# Antibody mutations against competence protein ComGG

The target was competence protein ComGG from Lactococcus, possibly one domain of it.

Target sequence (residues cited without a prefix): MTAVVDNQKNLNSQKSFLIAQLMAKMTVGMSHDQTNGKIVFNHGRVEYQKTGEKLVISVSLTDGGDYRFKLPLSEKTN

Starting antibody Fv (heavy chain H: and light chain L:, each numbered sequentially): VH: EVQLEQSGAELMKPGASVKISCKATGYTFTDYFIEWIKQRPGHSLEWIGEIYPGLGLAYYNEKVKGKVTFTADASSNTAYMQLSSLTSEDSAVYYCARYNPNDQYWGQGTTLTVSS VL: DIELTQSPATLSVTPGDSVSLSCRASQSIYGFLHWYQQKSHESPRLLIKYASQLMSGIPSRFSGSGSGTDFTLSINSVETEDFGVYFCQQTWSKQYTFGGGTKLDIK

Backbone model:
Amino acid sequence: MTAVVDNQKNLNSQKSFLIAQLMAKMTVGMSHDQTNGKIVFNHGRVEYQKTGEKLVISVSLTDGGDYRFKLPLSEKTN
Amino acid sequence: EVQLEQSGAELMKPGASVKISCKATGYTFTDYFIEWIKQRPGHSLEWIGEIYPGLGLAYYNEKVKGKVTFTADASSNTAYMQLSSLTSEDSAVYYCARYNPNDQYWGQGTTLTVSS
Amino acid sequence: DIELTQSPATLSVTPGDSVSLSCRASQSIYGFLHWYQQKSHESPRLLIKYASQLMSGIPSRFSGSGSGTDFTLSINSVETEDFGVYFCQQTWSKQYTFGGGTKLDIK
Repeated sequence: MTAVVDNQKNLNSQKSFLIAQLMAKMTVGMSHDQTNGKIVFNHGRVEYQKTGEKLVISVSLTDGGDYRFKLPLSEKTN
Repeated sequence: EVQLEQSGAELMKPGASVKISCKATGYTFTDYFIEWIKQRPGHSLEWIGEIYPGLGLAYYNEKVKGKVTFTADASSNTAYMQLSSLTSEDSAVYYCARYNPNDQYWGQGTTLTVSS
Repeated sequence: DIELTQSPATLSVTPGDSVSLSCRASQSIYGFLHWYQQKSHESPRLLIKYASQLMSGIPSRFSGSGSGTDFTLSINSVETEDFGVYFCQQTWSKQYTFGGGTKLDIK
């Protein structure tokens, strides 16, 4: 899993990153057959787009944090 | 059929406040974001922000923080945008739109004129 | 904010011509780019979402391409109803922004 952090804002940055990471992982499962979409969470919103075998994800938290992820569409490990 | 019906044109004095409404029909109001868009004459579109009525979560363009407030009333299926401390820069057409990845619906626009 | 630069500002064509409109982002927005059409005195209409996905009810003569920073809206064989202003929008950043628009005019 690859995570990109644009800015580090304050003492809560580690918590915000973990929340954003969770939202991104949940988005993989919630995307199903959609090639793109926008999902609301209690802590923010997510926009995603499938690119090849990965899901490109933009997370916007209510606290102002902005996080980006590229996650594989399959979570299988062998 | 999805429809967004906006309130009528407003003529306001500088320093006043105005509340523009967007009444939604034909879908579950609380399940979709409502976007607010500004367009001054001869200018491009400007995103003001959005509200998710089901959770009351609002996101604002940073340029309008302190000037704009979004609210939503689930009992009347109506979203509102309030503009305060009006100036001539606020004269524009304001649109509401329903965002959905599969479709998008726009209100007819509300013209606001702030006389200088 | 992510800036979107549209070119040309005005494009004058004869019905039947094929045209391409450009939108360039100041930084990568991946495929989070959307195209709108606005005719005089009308609300904008979403034509293409996520760079290349044609919205329901939009004629197949419209298409979109690109990713990253460079995006193109193409109209194959322009019809008289296509004249108006075209805007691009990005939703990659939490601060959504629009391009300045391209006016498609009759020659």

All structures and binding effects here were computed, and none was measured in an experiment.

## Trial 1: L:K94R

L:K94R made predicted binding weaker than in the starting design. The CDR-L3 lysine had hydrogen-bonded to the backbone of target G64. Arginine kept the positive charge, but the variant could not be docked reliably, leaving the cause unclear.

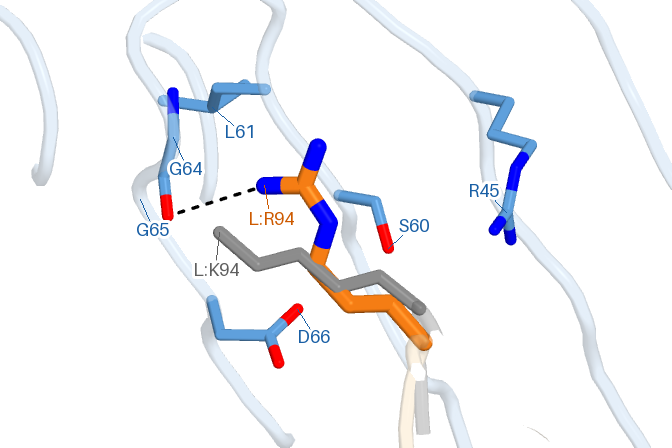
L:K94R near target S60, G64 and D66, with the old side chain gray, the new one orange and target residues blue. Each close-up shows one of several predicted models, with close polar atoms joined by dashes; some don't hold up in repeat predictions, and the text doesn't count them.

## Trial 2: H:L57M

With H:L57M, computed binding held about level. The CDR-H2 leucine had only grazed V40, F41 and N42, whereas the more flexible methionine lay against G44 and T62. H:Y59 gained contact with S60 while H:E50 stopped packing against R45, so gains and losses may have canceled.

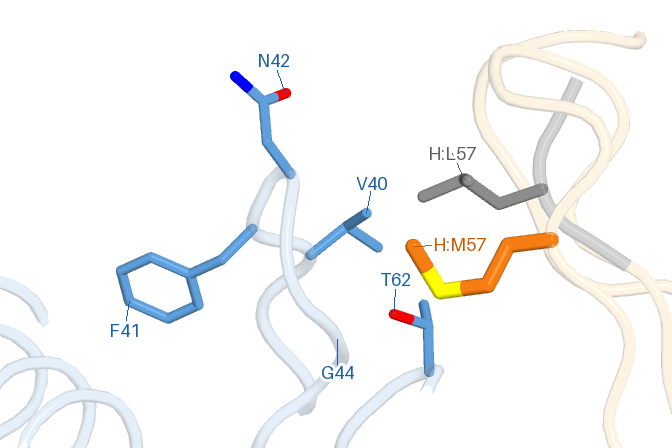
H:L57M with target V40, F41, N42, G44 and T62.

## Trial 3: H:F33Y

Predicted binding was weaker with H:F33Y. The CDR-H1 phenylalanine had nestled against K38, V40 and R45, and the tyrosine variant found no dependable binding mode. The site may have lacked room or a partner for the added hydroxyl.

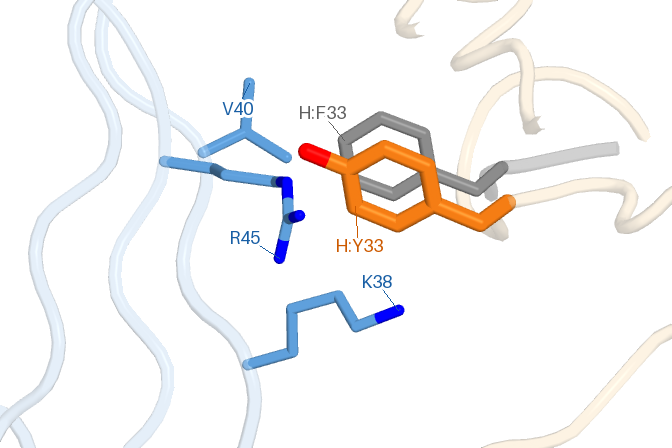
H:F33Y with target K38, V40 and R45.

## Trial 4: L:G31N

Computed binding went down with L:G31N. This CDR-L1 glycine had hydrogen-bonded to Q49 through its backbone. The asparagine variant's placement was too uncertain to show what had changed.

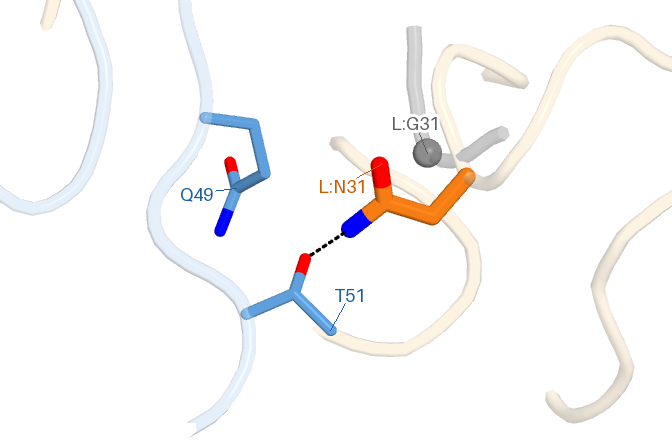
L:G31N with target Q49 and T51.

## Trial 5: L:G31E

L:G31E left predicted binding essentially unchanged. Glutamate replaced glycine's backbone bond with side-chain bonding and packing against Q49, and L:K94 gained contact with S60. Since this larger residue fitted, bulk alone was unlikely to explain the asparagine result.

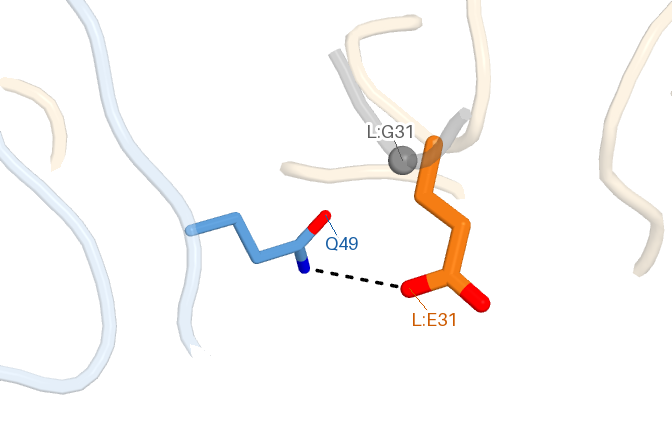
L:G31E with target Q49.

## Trial 6: H:D31N

H:D31N made no appreciable difference to computed binding. Neither residue at this CDR-H1 position held a lasting target contact, which probably explained why removing the charge mattered little.

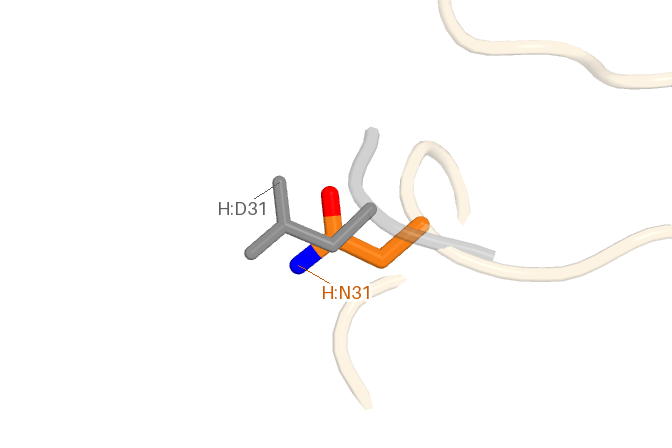
H:D31N, with no target residue close enough to draw.

## Trial 7: L:S93G

Predicted binding was stronger with L:S93G, which became the best design so far. The CDR-L3 serine had made no persistent contact, and glycine only brushed R45 and R68, hardly enough to explain the gain. Glycine allows unusual backbone angles and may have helped its neighbors, L:W92 and L:K94, settle against the target.

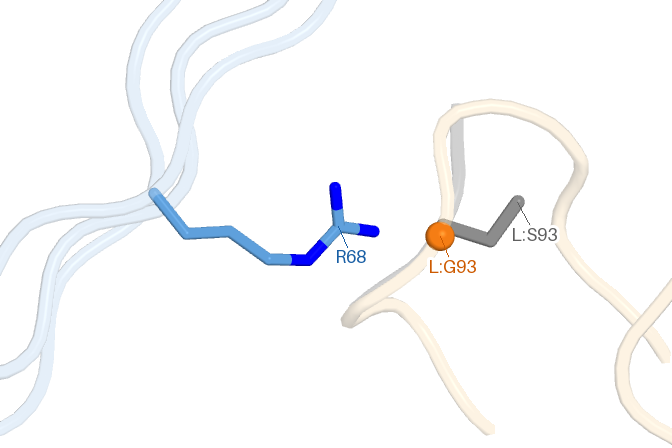
L:S93G with target R68.

## Trial 8: H:Y52F

Adding H:Y52F to the best design so far left computed binding much the same. Both rings rested against V40 from CDR-H2, suggesting that the hydrophobic contact did not need the hydroxyl.

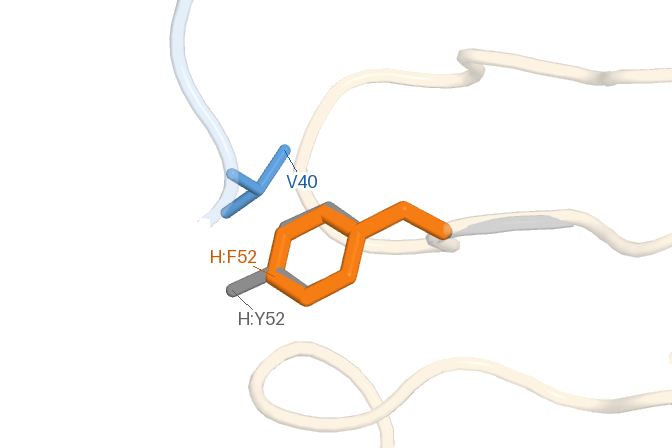
H:Y52F with target V40.

## Trial 9: L:K94R

Retried alongside L:S93G, L:K94R raised computed binding and was carried forward. Lysine had bonded to the G64 backbone and leaned on D66. Arginine formed a salt bridge with D66, bonded to the L61 backbone and packed against S60, G64 and D66, while its own backbone bonded to R45. The bond from L:T91 to E47 was lost.

Only L:S93G distinguished this variant from that of trial 1, so the glycine may have let the loop position arginine's broad, charged tip. A mutation's value depended on its neighbor.

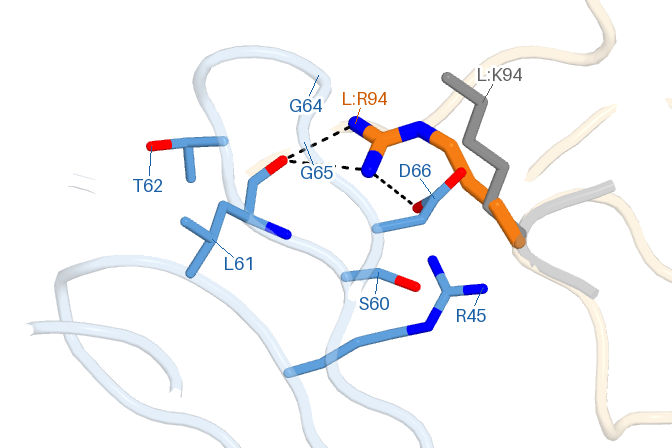
L:K94R with target R45, S60, L61, G64 and D66.

## Trial 10: L:Y96W

L:Y96W made predicted binding much weaker than in the best design so far. The CDR-L3 tyrosine had hydrogen-bonded to K38 and E47 and lain against R45. No reliable complex emerged with tryptophan, which lacks the hydroxyl and probably crowded this charged cluster.

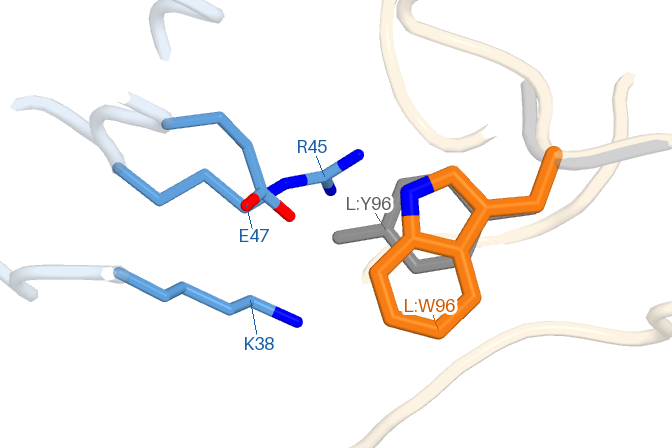
L:Y96W laid onto the earlier design's pose, with target K38, R45 and E47.

## Trial 11: L:T91E

Computed binding went down sharply with L:T91E. The small CDR-L3 threonine had sat in light contact with E47, and the glutamate variant had no trustworthy placement. A longer, negative side chain beside another acid plausibly caused both crowding and repulsion.

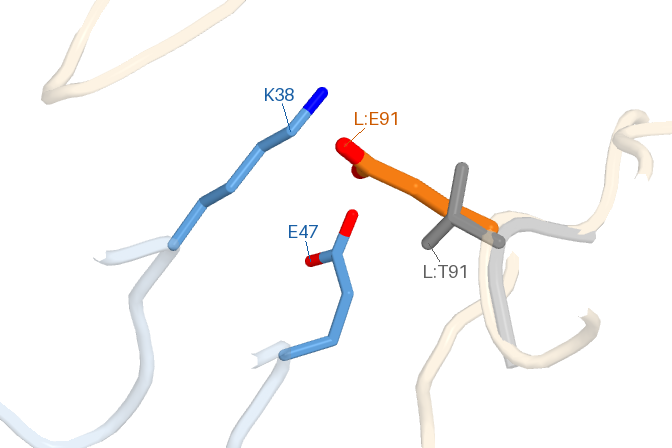
L:T91E laid onto the earlier design's pose, with target K38 and E47.

## Trial 12: L:R94G

With L:R94G, predicted binding was weaker. Glycine kept the backbone bond to R45 but gave up the D66 salt bridge, the L61 bond and the surrounding packing. L:T91 regained its bond to E47, while H:L57 lost contact with T62. Arginine's side chain thus appeared to contribute in this version of the loop.

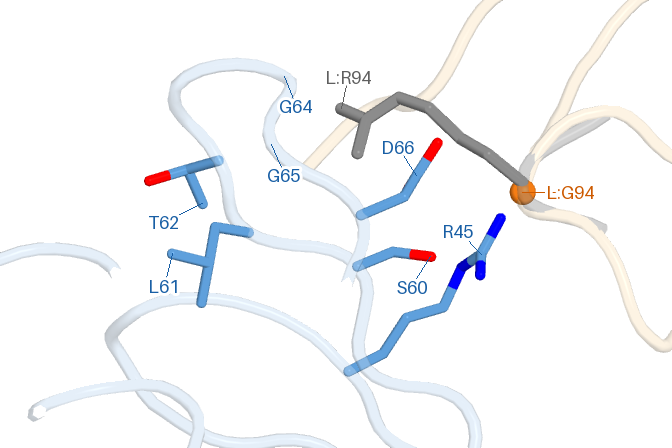
L:R94G with target R45, S60, L61, G64 and D66.

## Trial 13: L:Y30E

Computed binding went up with L:Y30E, which joined L:S93G/L:K94R in the best design so far. The CDR-L1 tyrosine had lain against V56 and K70. Glutamate still touched V56 and formed a salt bridge with K70, a likely source of the gain. Other shifts may also have mattered: H:L57 reached G44, H:Y59 packed against S60 and bonded to its backbone, and L:G31 lost its bond to Q49.

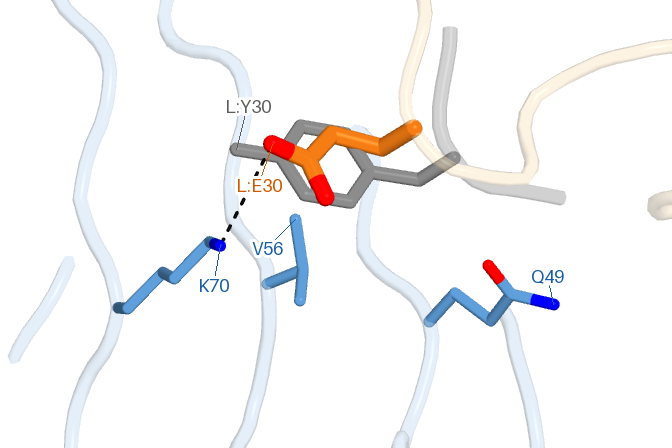
L:Y30E with target Q49, V56 and K70.

## Trial 14: L:Y50R

Predicted binding was far weaker with L:Y50R. The CDR-L2 tyrosine had covered N36, E47 and Q49, bonding to E47 and, through its backbone, to Q49. Arginine still touched N36 and Q49, bonded to the G37 backbone and formed a salt bridge with E47, while L:R94 lost a bond to the G65 backbone. The new charge pair apparently could not replace the ring's fit.

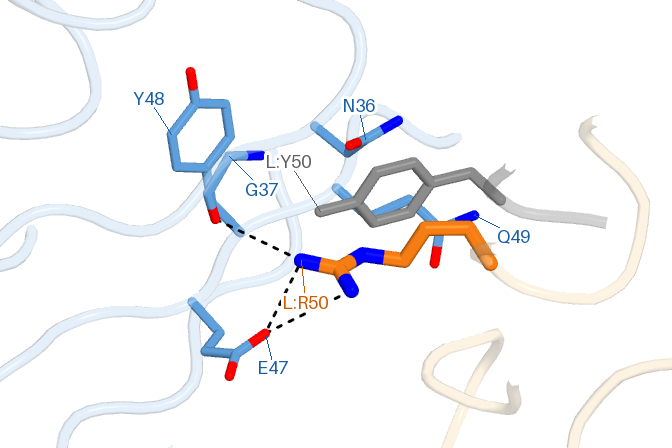
L:Y50R with target N36, G37, E47 and Q49.

## Trial 15: H:Y99F

Computed binding scarcely moved with H:Y99F. The CDR-H3 tyrosine had skimmed K38 and E47, and phenylalanine kept no regular contact. L:Y96 gained packing against E47, while L:Y50 and L:T91 lost their contacts with it, a rearrangement with little apparent cost.

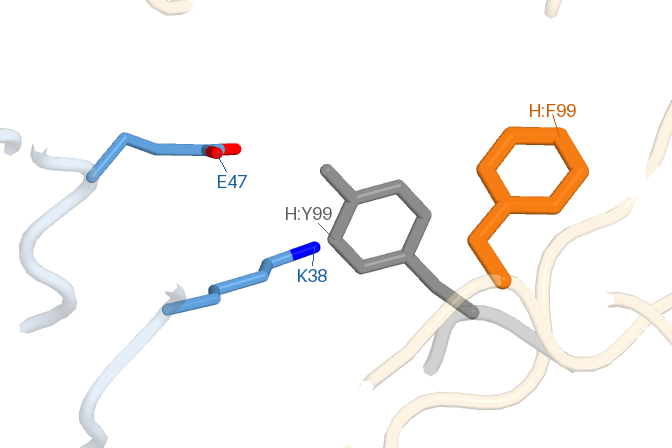
H:Y99F with target K38 and E47.

## Trial 16: H:L55S

H:L55S left predicted binding about where it was. The CDR-H2 leucine had been in marginal contact with V40, F41 and N42, and serine just reached V40. There was probably little packing to lose.

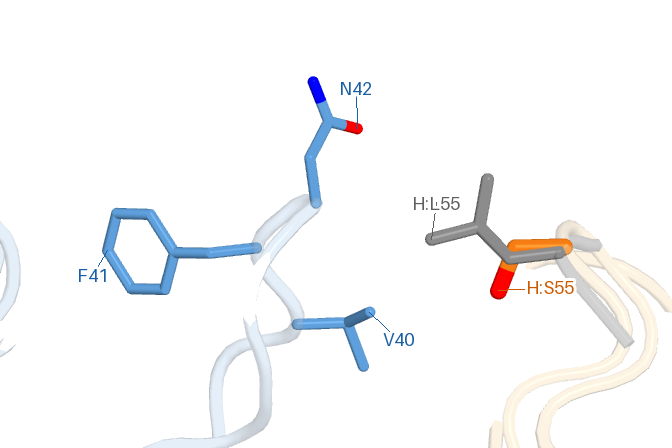
H:L55S with target V40, F41 and N42.

## The best design

The best design overall carried L:Y30E/L:S93G/L:K94R. Its predicted binding was much stronger than at the start, and its interface was modelled with confidence.

Final sequence: VH: EVQLEQSGAELMKPGASVKISCKATGYTFTDYFIEWIKQRPGHSLEWIGEIYPGLGLAYYNEKVKGKVTFTADASSNTAYMQLSSLTSEDSAVYYCARYNPNDQYWGQGTTLTVSS VL: DIELTQSPATLSVTPGDSVSLSCRASQSIEGFLHWYQQKSHESPRLLIKYASQLMSGIPSRFSGSGSGTDFTLSINSVETEDFGVYFCQQTWGRQYTFGGGTKLDIK

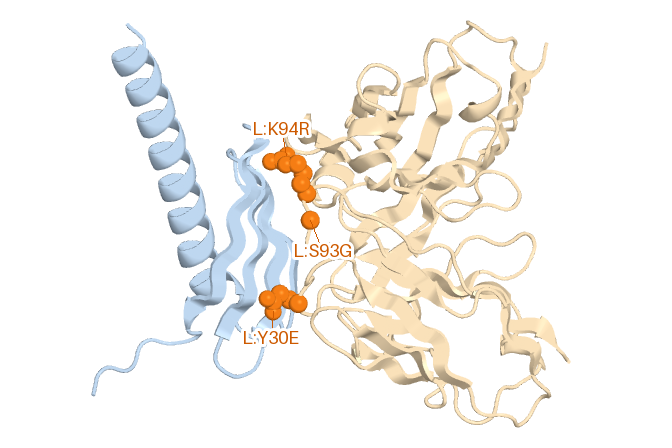
The final complex, with the target pale blue, the antibody pale orange and the side chains that differ from the start as orange spheres.

## What this target wants from a binder

The predictions favored aromatic side chains across the target's strands: H:F33 against K38, V40 and R45, L:Y96 among K38, R45 and E47, and L:Y50 over N36, E47 and Q49. Either tyrosine or phenylalanine served at H:52. H:Y59, L:F32 and L:W92 added further packing, though they were never mutated.

Complementary charges accompanied these rings. L:E30 paired with K70, and L:R94 with D66, but arginine helped only with the flexible L:G93 beside it. The untested H:E35 and H:E50 both paired with K38, and H:E50 also with R45.

The predictions disfavored enlarging H:F33 or L:Y96, placing an acid at L:91 beside E47, trading the L:Y50 ring for arginine, stripping the L:R94 side chain and putting asparagine at L:31. The mutations tried at the lightly engaged or uninvolved H:31, H:55, H:57 and H:99 made little computed difference.